The target is a cupin domain-containing protein from Endozoicomonas, possibly just one domain of it. The binder, a nanobody of 122 residues, meets it at a site made of β-strands and neighbouring loops.

Target sequence: MDITLLKESHTNDINQVIEYPQNGSPLVSVFRVELAAGESSGWHMHNVPVIAYIQSGSFELQVQHEMSNHFQSGDSMFEPVGVPINVTNKGNEPGVAIVVKVGSTEQTATVYLS

Starting nanobody: QVQLVESGGGSAQPGGSLRLSCAVSGSIYNLLAMGWFRQAPGKQRELVARILASDGGTNYADSVKGRFTISRDNGWNTVYLQSNSLKPEDSAVYYCNVRSLVRPGFGEENYWGQGTQVTVSS

This is the structural model for those sequences.
């Protein structure tokens, strides 16, 4: 058995303090997200903590139309909360992320903006 | 607008059965899951049973495993909860839930019914 700690923080990738949902019952969801080469998620906003693991591909995270961070296969993301984000596959092949949303029964986890 | 209407609730004796139904109407963009939640007085709403649109996989709260069964019709217009071997602790308002995407992308919706009361006498 070989165990490696990939990422650990009290803050997400834009230095917001990570806060677990306080209202309602826990409702945790796991998504497999595939973006074609050059495809973007579109602008959206999370209301709950979201963790992504990049299974394959090269992804750019744009935050508030201003700044960007880059992630590749094997990277983990602690995604921003309460601000607009957009994720683009910058690679030449389909990219895959496993996305975990740490939500509750009382919140819409993700709102599409554009 | 998506509407969910629960039926089939009522009173039962311990060990009895009830079959809950949820009629789902309106346009659902991209169905992710259907399920049943319940809420007893003074408690938070909890998941009872869920069925995934992707592969029909089911998930149950430990407290109802082996006693309750979730199912649906072929068109996903009705979701059912067959509730057998009822216990007083199963007394609650039962809510139908539909989870969908709002449009292509990561936007989500949770739709809830008005609830149906299940009361199991002690």
């Amino acid at each position: 058995m070989d165990i490696t700690l990939l990422k650990e923080s009290h803050t997400n990738d834009i230095n917001q303090v990570i806060e677990y949902p306080q209202n309602g019952s826990p409702l945790v969801s796991v998504f497999r997200v595939e973006l074609a080469a050059g495809e973007s998620s579109g602008w959206h906003m999370h209301n709950v903590p979201v963790i992504a693991y990049i299974q394959s591909g090269s992804f750019e995270l744009q935050v508030q139309h201003e700044m960007s961070n880059h992630f590749q296969s094997g990277d983990s993301m602690f995604e921003p909360v309460g601000v607009p984000i957009n994720v683009t596959n910058k690679g030449n092949e389909p990219g895959v992320a496993i996305v975990v949303k740490v939500g509750s029964t009382e919140q819409t986890a993700t709102v599409y903006l554009s | 607008q998506v509407q969910l209407v629960e039926s089939g609730g009522g009173s039962a004796q311990p060990g009895g059965s009830l079959r809950l139904s949820c009629a789902v109407s309106g346009s659902i963009y991209n169905l992710l899951a259907m399920g049943w939640f319940r809420q007893a007085p003074g408690k938070q709403r909890e998941l009872v049973a869920r069925i995934l649109a992707s592969d029909g996989g089911t998930n149950y709260a430990d407290s109802v495993k082996g006693r309750f069964t979730i199912s649906r019709d072929n068109g996903w217009n009705t979701v059912y909860l067959q509730s057998n071997s009822l216990k007083p602790e199963d007394s609650a308002v039962y809510y139908c839930n539909v989870r969908s995407l709002v449009r292509p992308g990561f936007g989500e919706e949770n739709y809830w019914g008005q609830g149906t009361q299940v009361t199991v006498s002690s």

Numbering runs sequentially along each chain and follows no antibody scheme. All structures and binding effects here are computed estimates that still need testing in the laboratory.

At the start, CDR3 supplies most of the interface. Its Arg99 hydrogen-bonds to target Ser29, Arg103 rests on target Tyr112, and Phe106 lies against target Val33, Ser41 and His44. Its Glu108 forms a salt bridge with target Lys101 and pairs backbone to backbone with target Thr110. In the framework, Phe37 touches target Thr105, and Arg45 makes a backbone hydrogen bond to target Ser25. Each round mutates the best design so far, called the reference, and is compared with it.

## Round 1: positions 103, 106 and 107

Arg103Tyr, Phe106Leu and Gly107Asp, all in CDR3, reduce predicted target engagement relative to the reference. The variant has no reliable placement on the target. It replaces the arginine on target Tyr112, removes the ring against target Val33, and puts a charge where glycine skimmed target Thr110, Val111 and Tyr112. Any of these could be responsible.

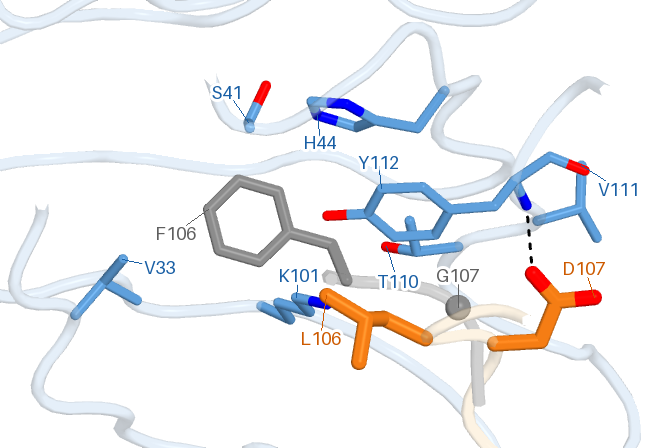
Phe106Leu and Gly107Asp near target Val33, His44 and Tyr112, with old side chains gray, new ones orange and target residues blue. Here and below, any dashes link polar atoms that lie close in one sampled model; the discussion ignores those that don't recur across predictions.

## Round 2: positions 99 and 106

For Arg99Tyr with Phe106Asn, the computed verdict is strongly detrimental, and no dependable pose emerges. Tyrosine lacks the charge and flexibility of the arginine that reached target Ser29, while small, polar asparagine is probably a poor partner for target Val33. The starting design remains the reference.

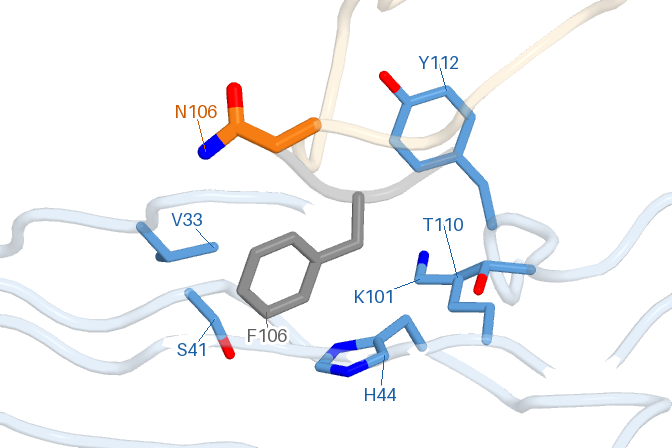
Phe106Asn among target Val33, Ser41 and His44.

## Round 3: positions 58 and 104

One would expect the Thr58Lys and Pro104Gly variant to bind more tightly than the reference. Position 58, in CDR2, has no lasting target contact before or after. In CDR3, Pro104 only grazed target Tyr112, whereas Gly104 makes a backbone hydrogen bond to it. Binder Val102 also settles on Tyr112, and binder Gln44 on target Gly24. Removing the rigid proline may let the loop fit better, though the mutations are not separated here. Both are carried forward.

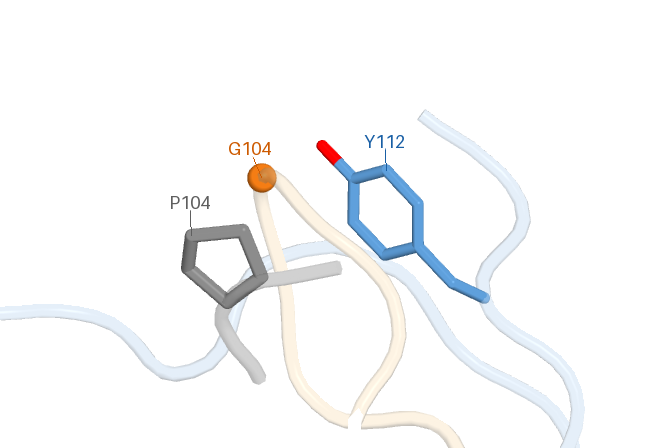
Pro104Gly beside target Tyr112.

## Round 4: positions 33, 52 and 110

Upon Ala33Gly, Leu52Ala and Asn110Asp, the complex is predicted to form more readily. Positions 33 in CDR1 and 52 in CDR2 stay clear of the target, and CDR3 position 110 still only brushes target Thr108, so the effect looks indirect.

Binder Leu47 now packs on target Ser25, and Glu108 gains hydrogen bonds to the backbone of target Ala109 and Thr110. The Gln44 contact and the Gly104 hydrogen bond disappear, and Arg99 gives up its bond to target Ser29 and lies against target Leu27. Trimming side chains may allow the binder to reseat. This variant becomes the reference.

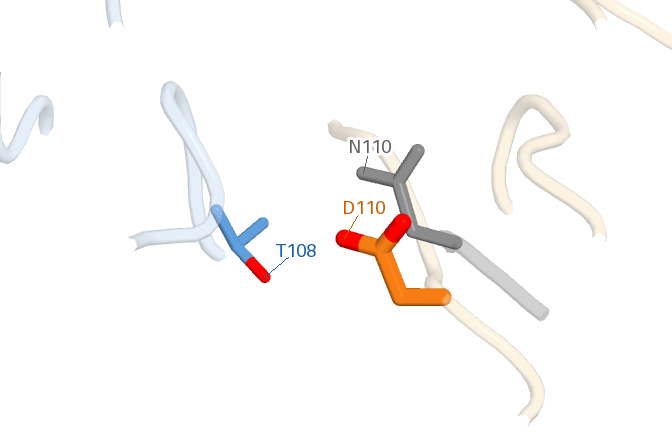
Asn110Asp beside target Thr108.

## Round 5: positions 99 and 104

Carrying Arg99Thr and Gly104Met, the nanobody is predicted to be a far weaker binder, with no settled pose. Threonine is probably too short to replace the arginine's long carbon chain against target Leu27. Methionine also adds bulk and limits backbone freedom near target Tyr112.

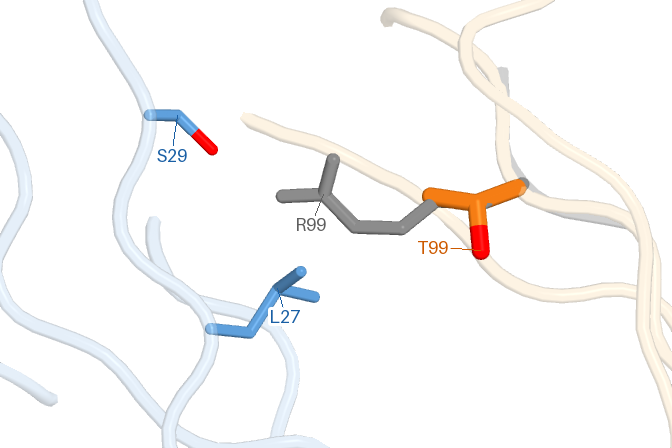
Arg99Thr near target Leu27 and Ser29, laid onto the reference pose.

## Round 6: positions 99, 104 and 108

Arg99Thr, Gly104Glu and Glu108Asp sharply reduce modelled engagement and leave the placement uncertain. Besides shortening position 99 again, this puts a charge near target Tyr112. Aspartate at 108 keeps the negative charge but is a carbon shorter, and may not reach target Lys101 and the backbone of target Ala109 and Thr110 together.

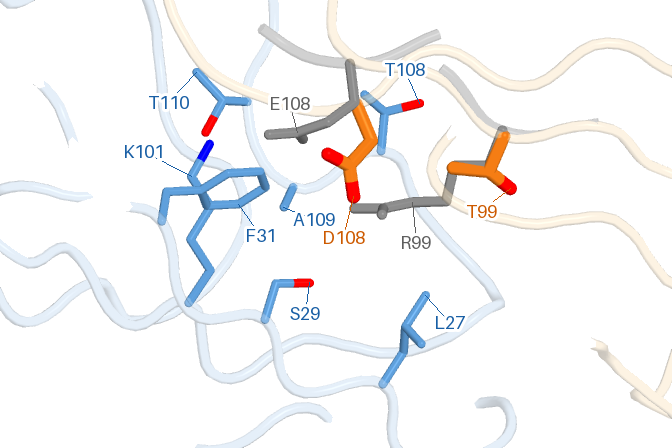
Glu108Asp and Arg99Thr with target Leu27, Lys101 and Thr110, overlaid on the reference pose.

## Round 7: positions 102, 106 and 108

The Val102Phe, Phe106Tyr and Glu108Asp variant is computed to be highly detrimental to binding, and it finds no convincing pose. Phenylalanine adds bulk where valine lightly touched target Tyr112. Tyrosine adds a hydroxyl to the ring lying among target Val33, His44 and Thr110, and the acid facing target Lys101 is again shortened. Even chemically similar replacements may upset a close fit.

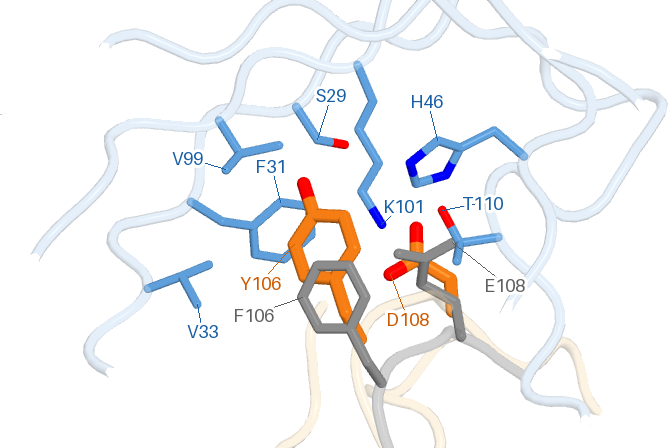
Phe106Tyr and Glu108Asp with target Val33, Lys101 and Thr110, shown in the reference pose.

## Round 8: positions 105 and 108

With Gly105Leu and Glu108Gln, one would expect much weaker binding. No reliable complex is modelled. Glutamine matches glutamate's length but cannot form the salt bridge with target Lys101, a plausible cause. Leucine may also crowd the loop where Gly105 passed close to target Tyr112.

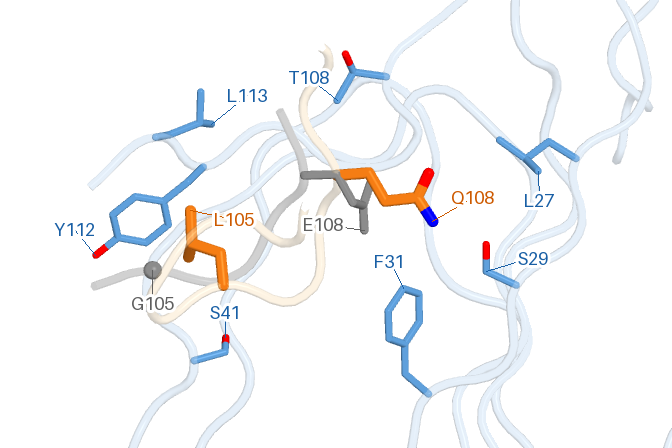
Glu108Gln and Gly105Leu with target Phe31, Thr108 and Tyr112, laid onto the reference pose.

## Round 9: positions 50, 105 and 107

Upon Arg50Ile, Gly105Asp and Gly107Tyr, the complex is predicted to form far less readily, and its geometry is unresolved. In CDR2, shorter isoleucine replaces an arginine that lay on target Leu27. The glycines flanking binder Phe106 made only slight contact with target Tyr112 and Thr110, but they may permit a loop shape that these larger residues hinder.

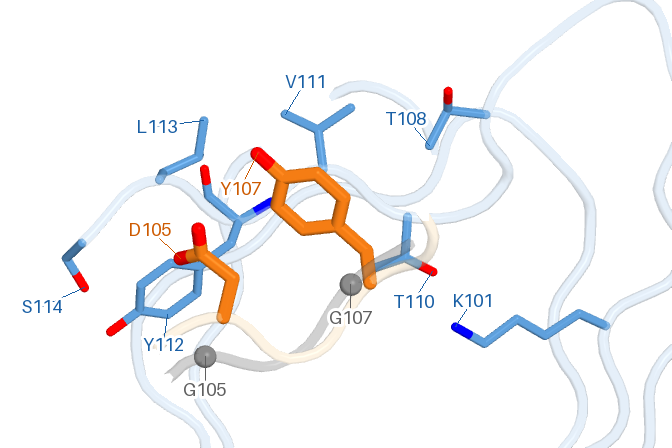
Gly105Asp and Gly107Tyr near target Thr110 and Tyr112, overlaid on the reference pose.

## Round 10: positions 50 and 104

Carrying Arg50Trp and Gly104Ile, the nanobody is expected to be a weaker binder than the reference. Ile104 packs on target Tyr112, which glycine hardly reached, but Trp50 keeps no stable contact where arginine met target Leu27. The added packing may not repay that loss, or isoleucine may itself strain the loop.

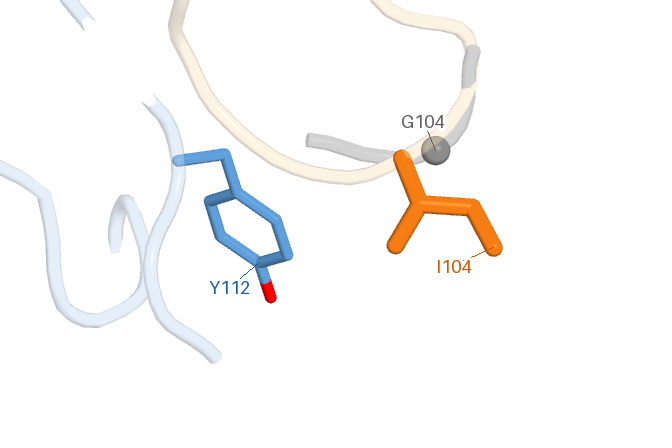
Gly104Ile beside target Tyr112.

## Round 11: positions 32, 99 and 106

Leu32Trp, Arg99Tyr and Phe106Tyr greatly reduce predicted engagement, leaving no trustworthy pose. Each changes a side chain already seated on the target: Leu32 of CDR1 on target Phe31, Arg99 on target Leu27, and Phe106 on target Val33. The new aromatic groups may not fit those spaces.

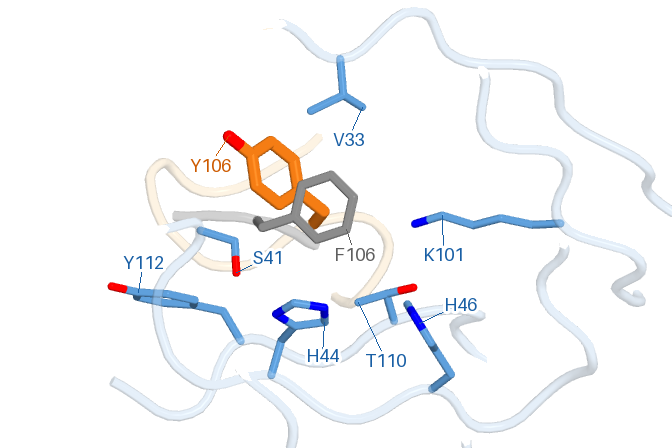
Phe106Tyr among target Val33, His44 and Thr110, shown in the reference pose.

## Round 12: positions 101 and 106

For Leu101Ile with Phe106Arg, the computed verdict is severely detrimental, with no clear binding position. Binder Leu101 only grazed target Phe31, and isoleucine changes its shape modestly. The likelier cause is arginine, which brings a positive charge to the surface around target Val33 that a nonpolar ring covered.

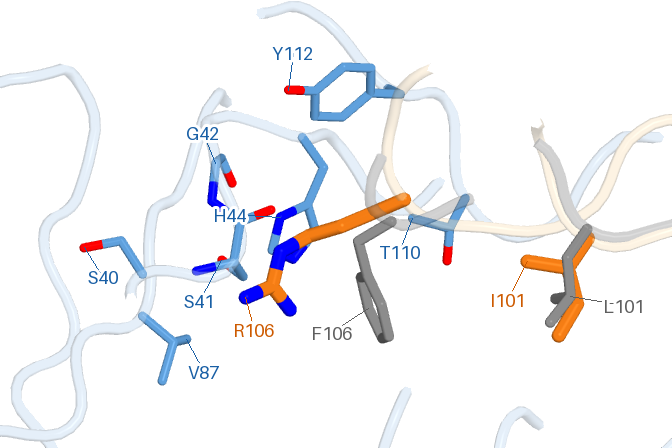
Phe106Arg and Leu101Ile with target Ser41, His44 and Tyr112, laid onto the reference pose.

## Round 13: positions 106, 107 and 110

The Phe106Val, Gly107Arg and Asp110Leu variant would be expected to bind much more weakly, and it cannot be placed with confidence. Valine is hydrophobic but probably too small to span target Val33, His44 and Thr110. Arginine adds a long charged chain beside target Thr110, while leucine removes a polar group near target Thr108.

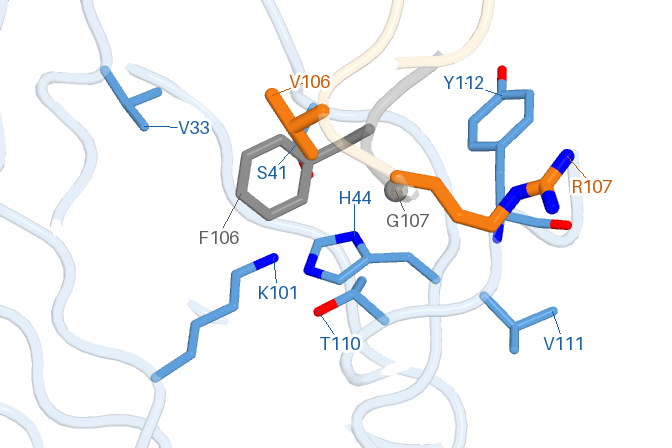
Phe106Val and Gly107Arg near target Val33, His44 and Thr110, overlaid on the reference pose.

## Round 14: positions 50, 99 and 105

Upon Arg50Lys, Arg99Gly and Gly105Ala, the modelled complex forms far less readily and has no definite pose. Both arginines on target Leu27 change, and position 99 loses its side chain entirely. That seems a larger disturbance than alanine's methyl near target Tyr112, although the contributions cannot be separated.

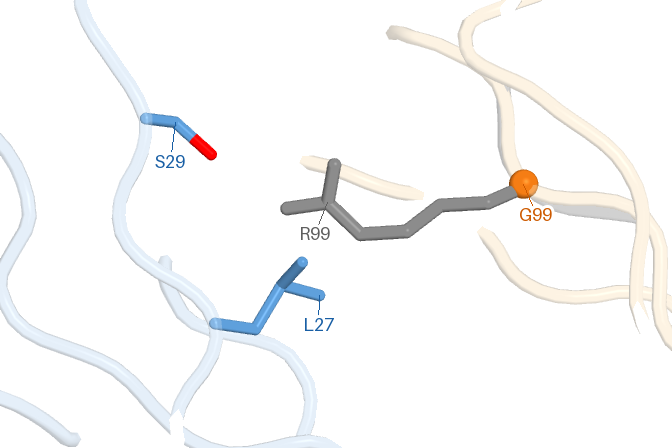
Arg99Gly near target Leu27 and Ser29, shown in the reference pose.

## Round 15: positions 102, 107 and 108

Carrying Val102Ile, Gly107Arg and Glu108Lys, the nanobody is predicted to be a much weaker binder, again without a reliable placement. Isoleucine is a small change near target Tyr112. Lysine at 108, however, would turn the attraction to target Lys101 into repulsion, and Arg107 adds further positive charge next door.

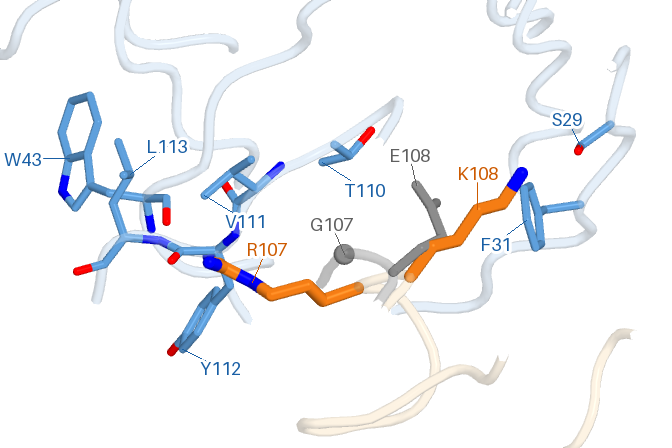
Glu108Lys and Gly107Arg with target Phe31, Thr110 and Tyr112, laid onto the reference pose.

## Round 16: positions 31 and 58

Leu31Pro in CDR1 and Lys58Thr in CDR2 leave predicted engagement comparable to the reference. Neither position holds a target contact before or after. Elsewhere, binder Arg45 gains a salt bridge with target Glu106, and Arg99 a hydrogen bond to the backbone of target Ser104. Binder Phe106 gains a backbone hydrogen bond to target Lys101 but leaves target Val33 and Thr110.

These shifts appear to cancel, and the reference is unchanged. Restoring Thr58 without evident cost hints that Pro104Gly mattered more in round 3.

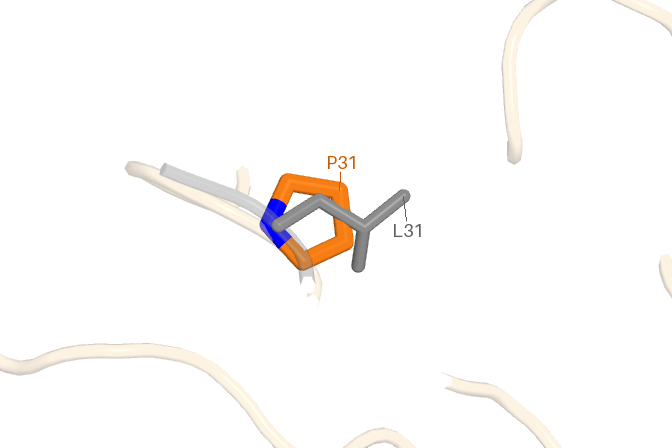
Leu31Pro, with no target residue close enough to be drawn.

## Round 17: positions 99 and 106

Arg99His with Phe106Asn is computed to be strongly detrimental, yielding no credible pose. Histidine is shorter than the arginine on target Leu27 and usually neutral, and asparagine offers little nonpolar surface to target Val33. This echoes round 2, where the same positions also changed together.

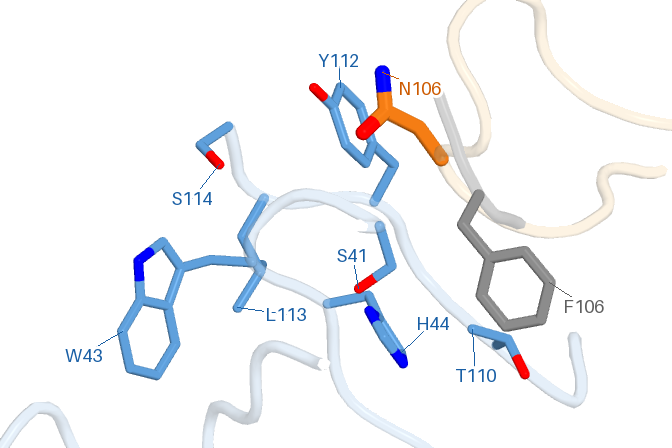
Phe106Asn near target Ser41, His44 and Thr110, overlaid on the reference pose.

## Round 18: positions 32, 50 and 105

With Leu32Val, Arg50Lys and Gly105Phe, one would expect far weaker binding, and the pose is undetermined. Valine shortens the reach toward target Phe31, and lysine lacks the flat end group of the arginine beside target Leu27. Phenylalanine might in principle stack on target Tyr112, but the loop may have no room for it.

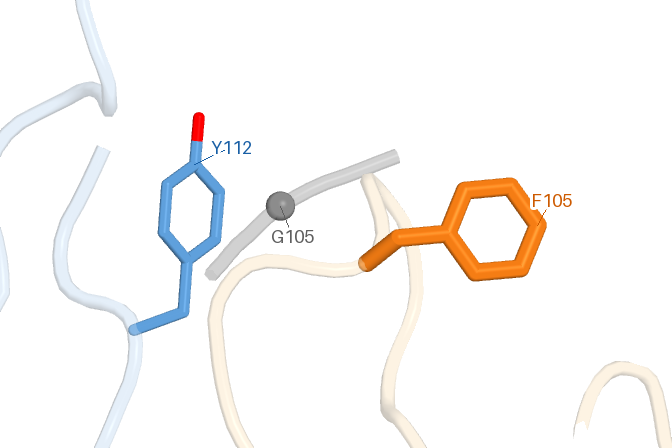
Gly105Phe beside target Tyr112, shown in the reference pose.

## Round 19: positions 105 and 110

Upon Gly105Ser and Asp110Asn, the complex is predicted to form more readily. Ser105 packs on target Tyr112, which glycine only skimmed, while the restored Asn110 stays at the fringe of target Thr108. Binder Phe106 trades target His44 and Thr110 for target Phe31 and Val99, and gains a backbone hydrogen bond to target Lys101. Glu108 loses its bond to target Ala109.

A small side chain at 105 may steer the neighbouring ring onto a more hydrophobic patch, though Asp110Asn could share the credit. Both mutations are kept.

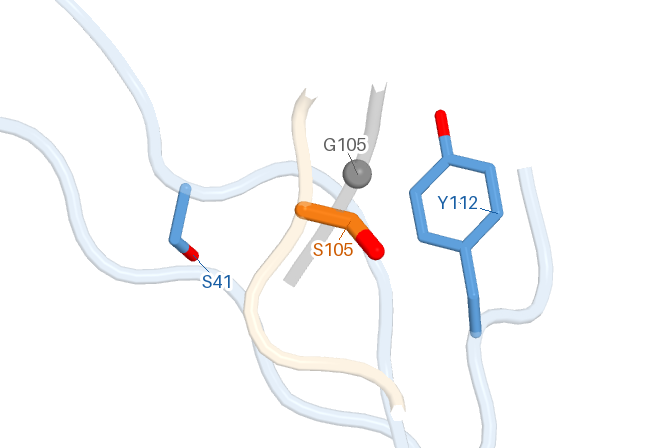
Gly105Ser near target Ser41 and Tyr112.

## The resulting design

The round 19 design is the best overall, with a confidently modelled interface and far better predicted binding than the start. Its net changes are Ala33Gly, Leu52Ala, Thr58Lys, Pro104Gly and Gly105Ser.

Final nanobody: QVQLVESGGGSAQPGGSLRLSCAVSGSIYNLLGMGWFRQAPGKQRELVARIAASDGGKNYADSVKGRFTISRDNGWNTVYLQSNSLKPEDSAVYYCNVRSLVRGSFGEENYWGQGTQVTVSS

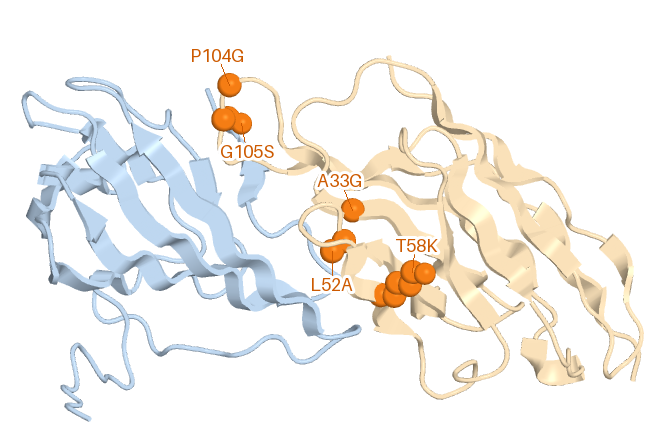
The whole final complex, with the target pale blue, the binder pale orange and side chains that differ from the start as orange spheres.

## What the target wants

The predictions favor phenylalanine at binder position 106, set against target Phe31, Val33, His46, Val99 and Lys101. They favor glutamate at 108, with the charge and reach to meet target Lys101 while its backbone pairs with target Thr110. Long arginines at 50 and 99 cover target Leu27, and Leu32 supplies a medium-sized hydrophobic partner for target Phe31. Framework Phe37 and Leu47 complete the interface at target Thr105 and Ser25.

Around these anchors, the predictions favor small residues: glycine at 104 and 107, and serine at 105 against target Tyr112. Positions 31 and 58 appear tolerant, as does the choice of asparagine or aspartate at 110.

They disfavor replacing Phe106 or Arg99, shortening, neutralizing or reversing the acid at 108, and loading positions 104, 105 and 107 with bulk or charge. Every round changes several residues, so these preferences rest on recurring patterns. Every predicted gain leaves the anchoring side chains intact and alters the residues around them.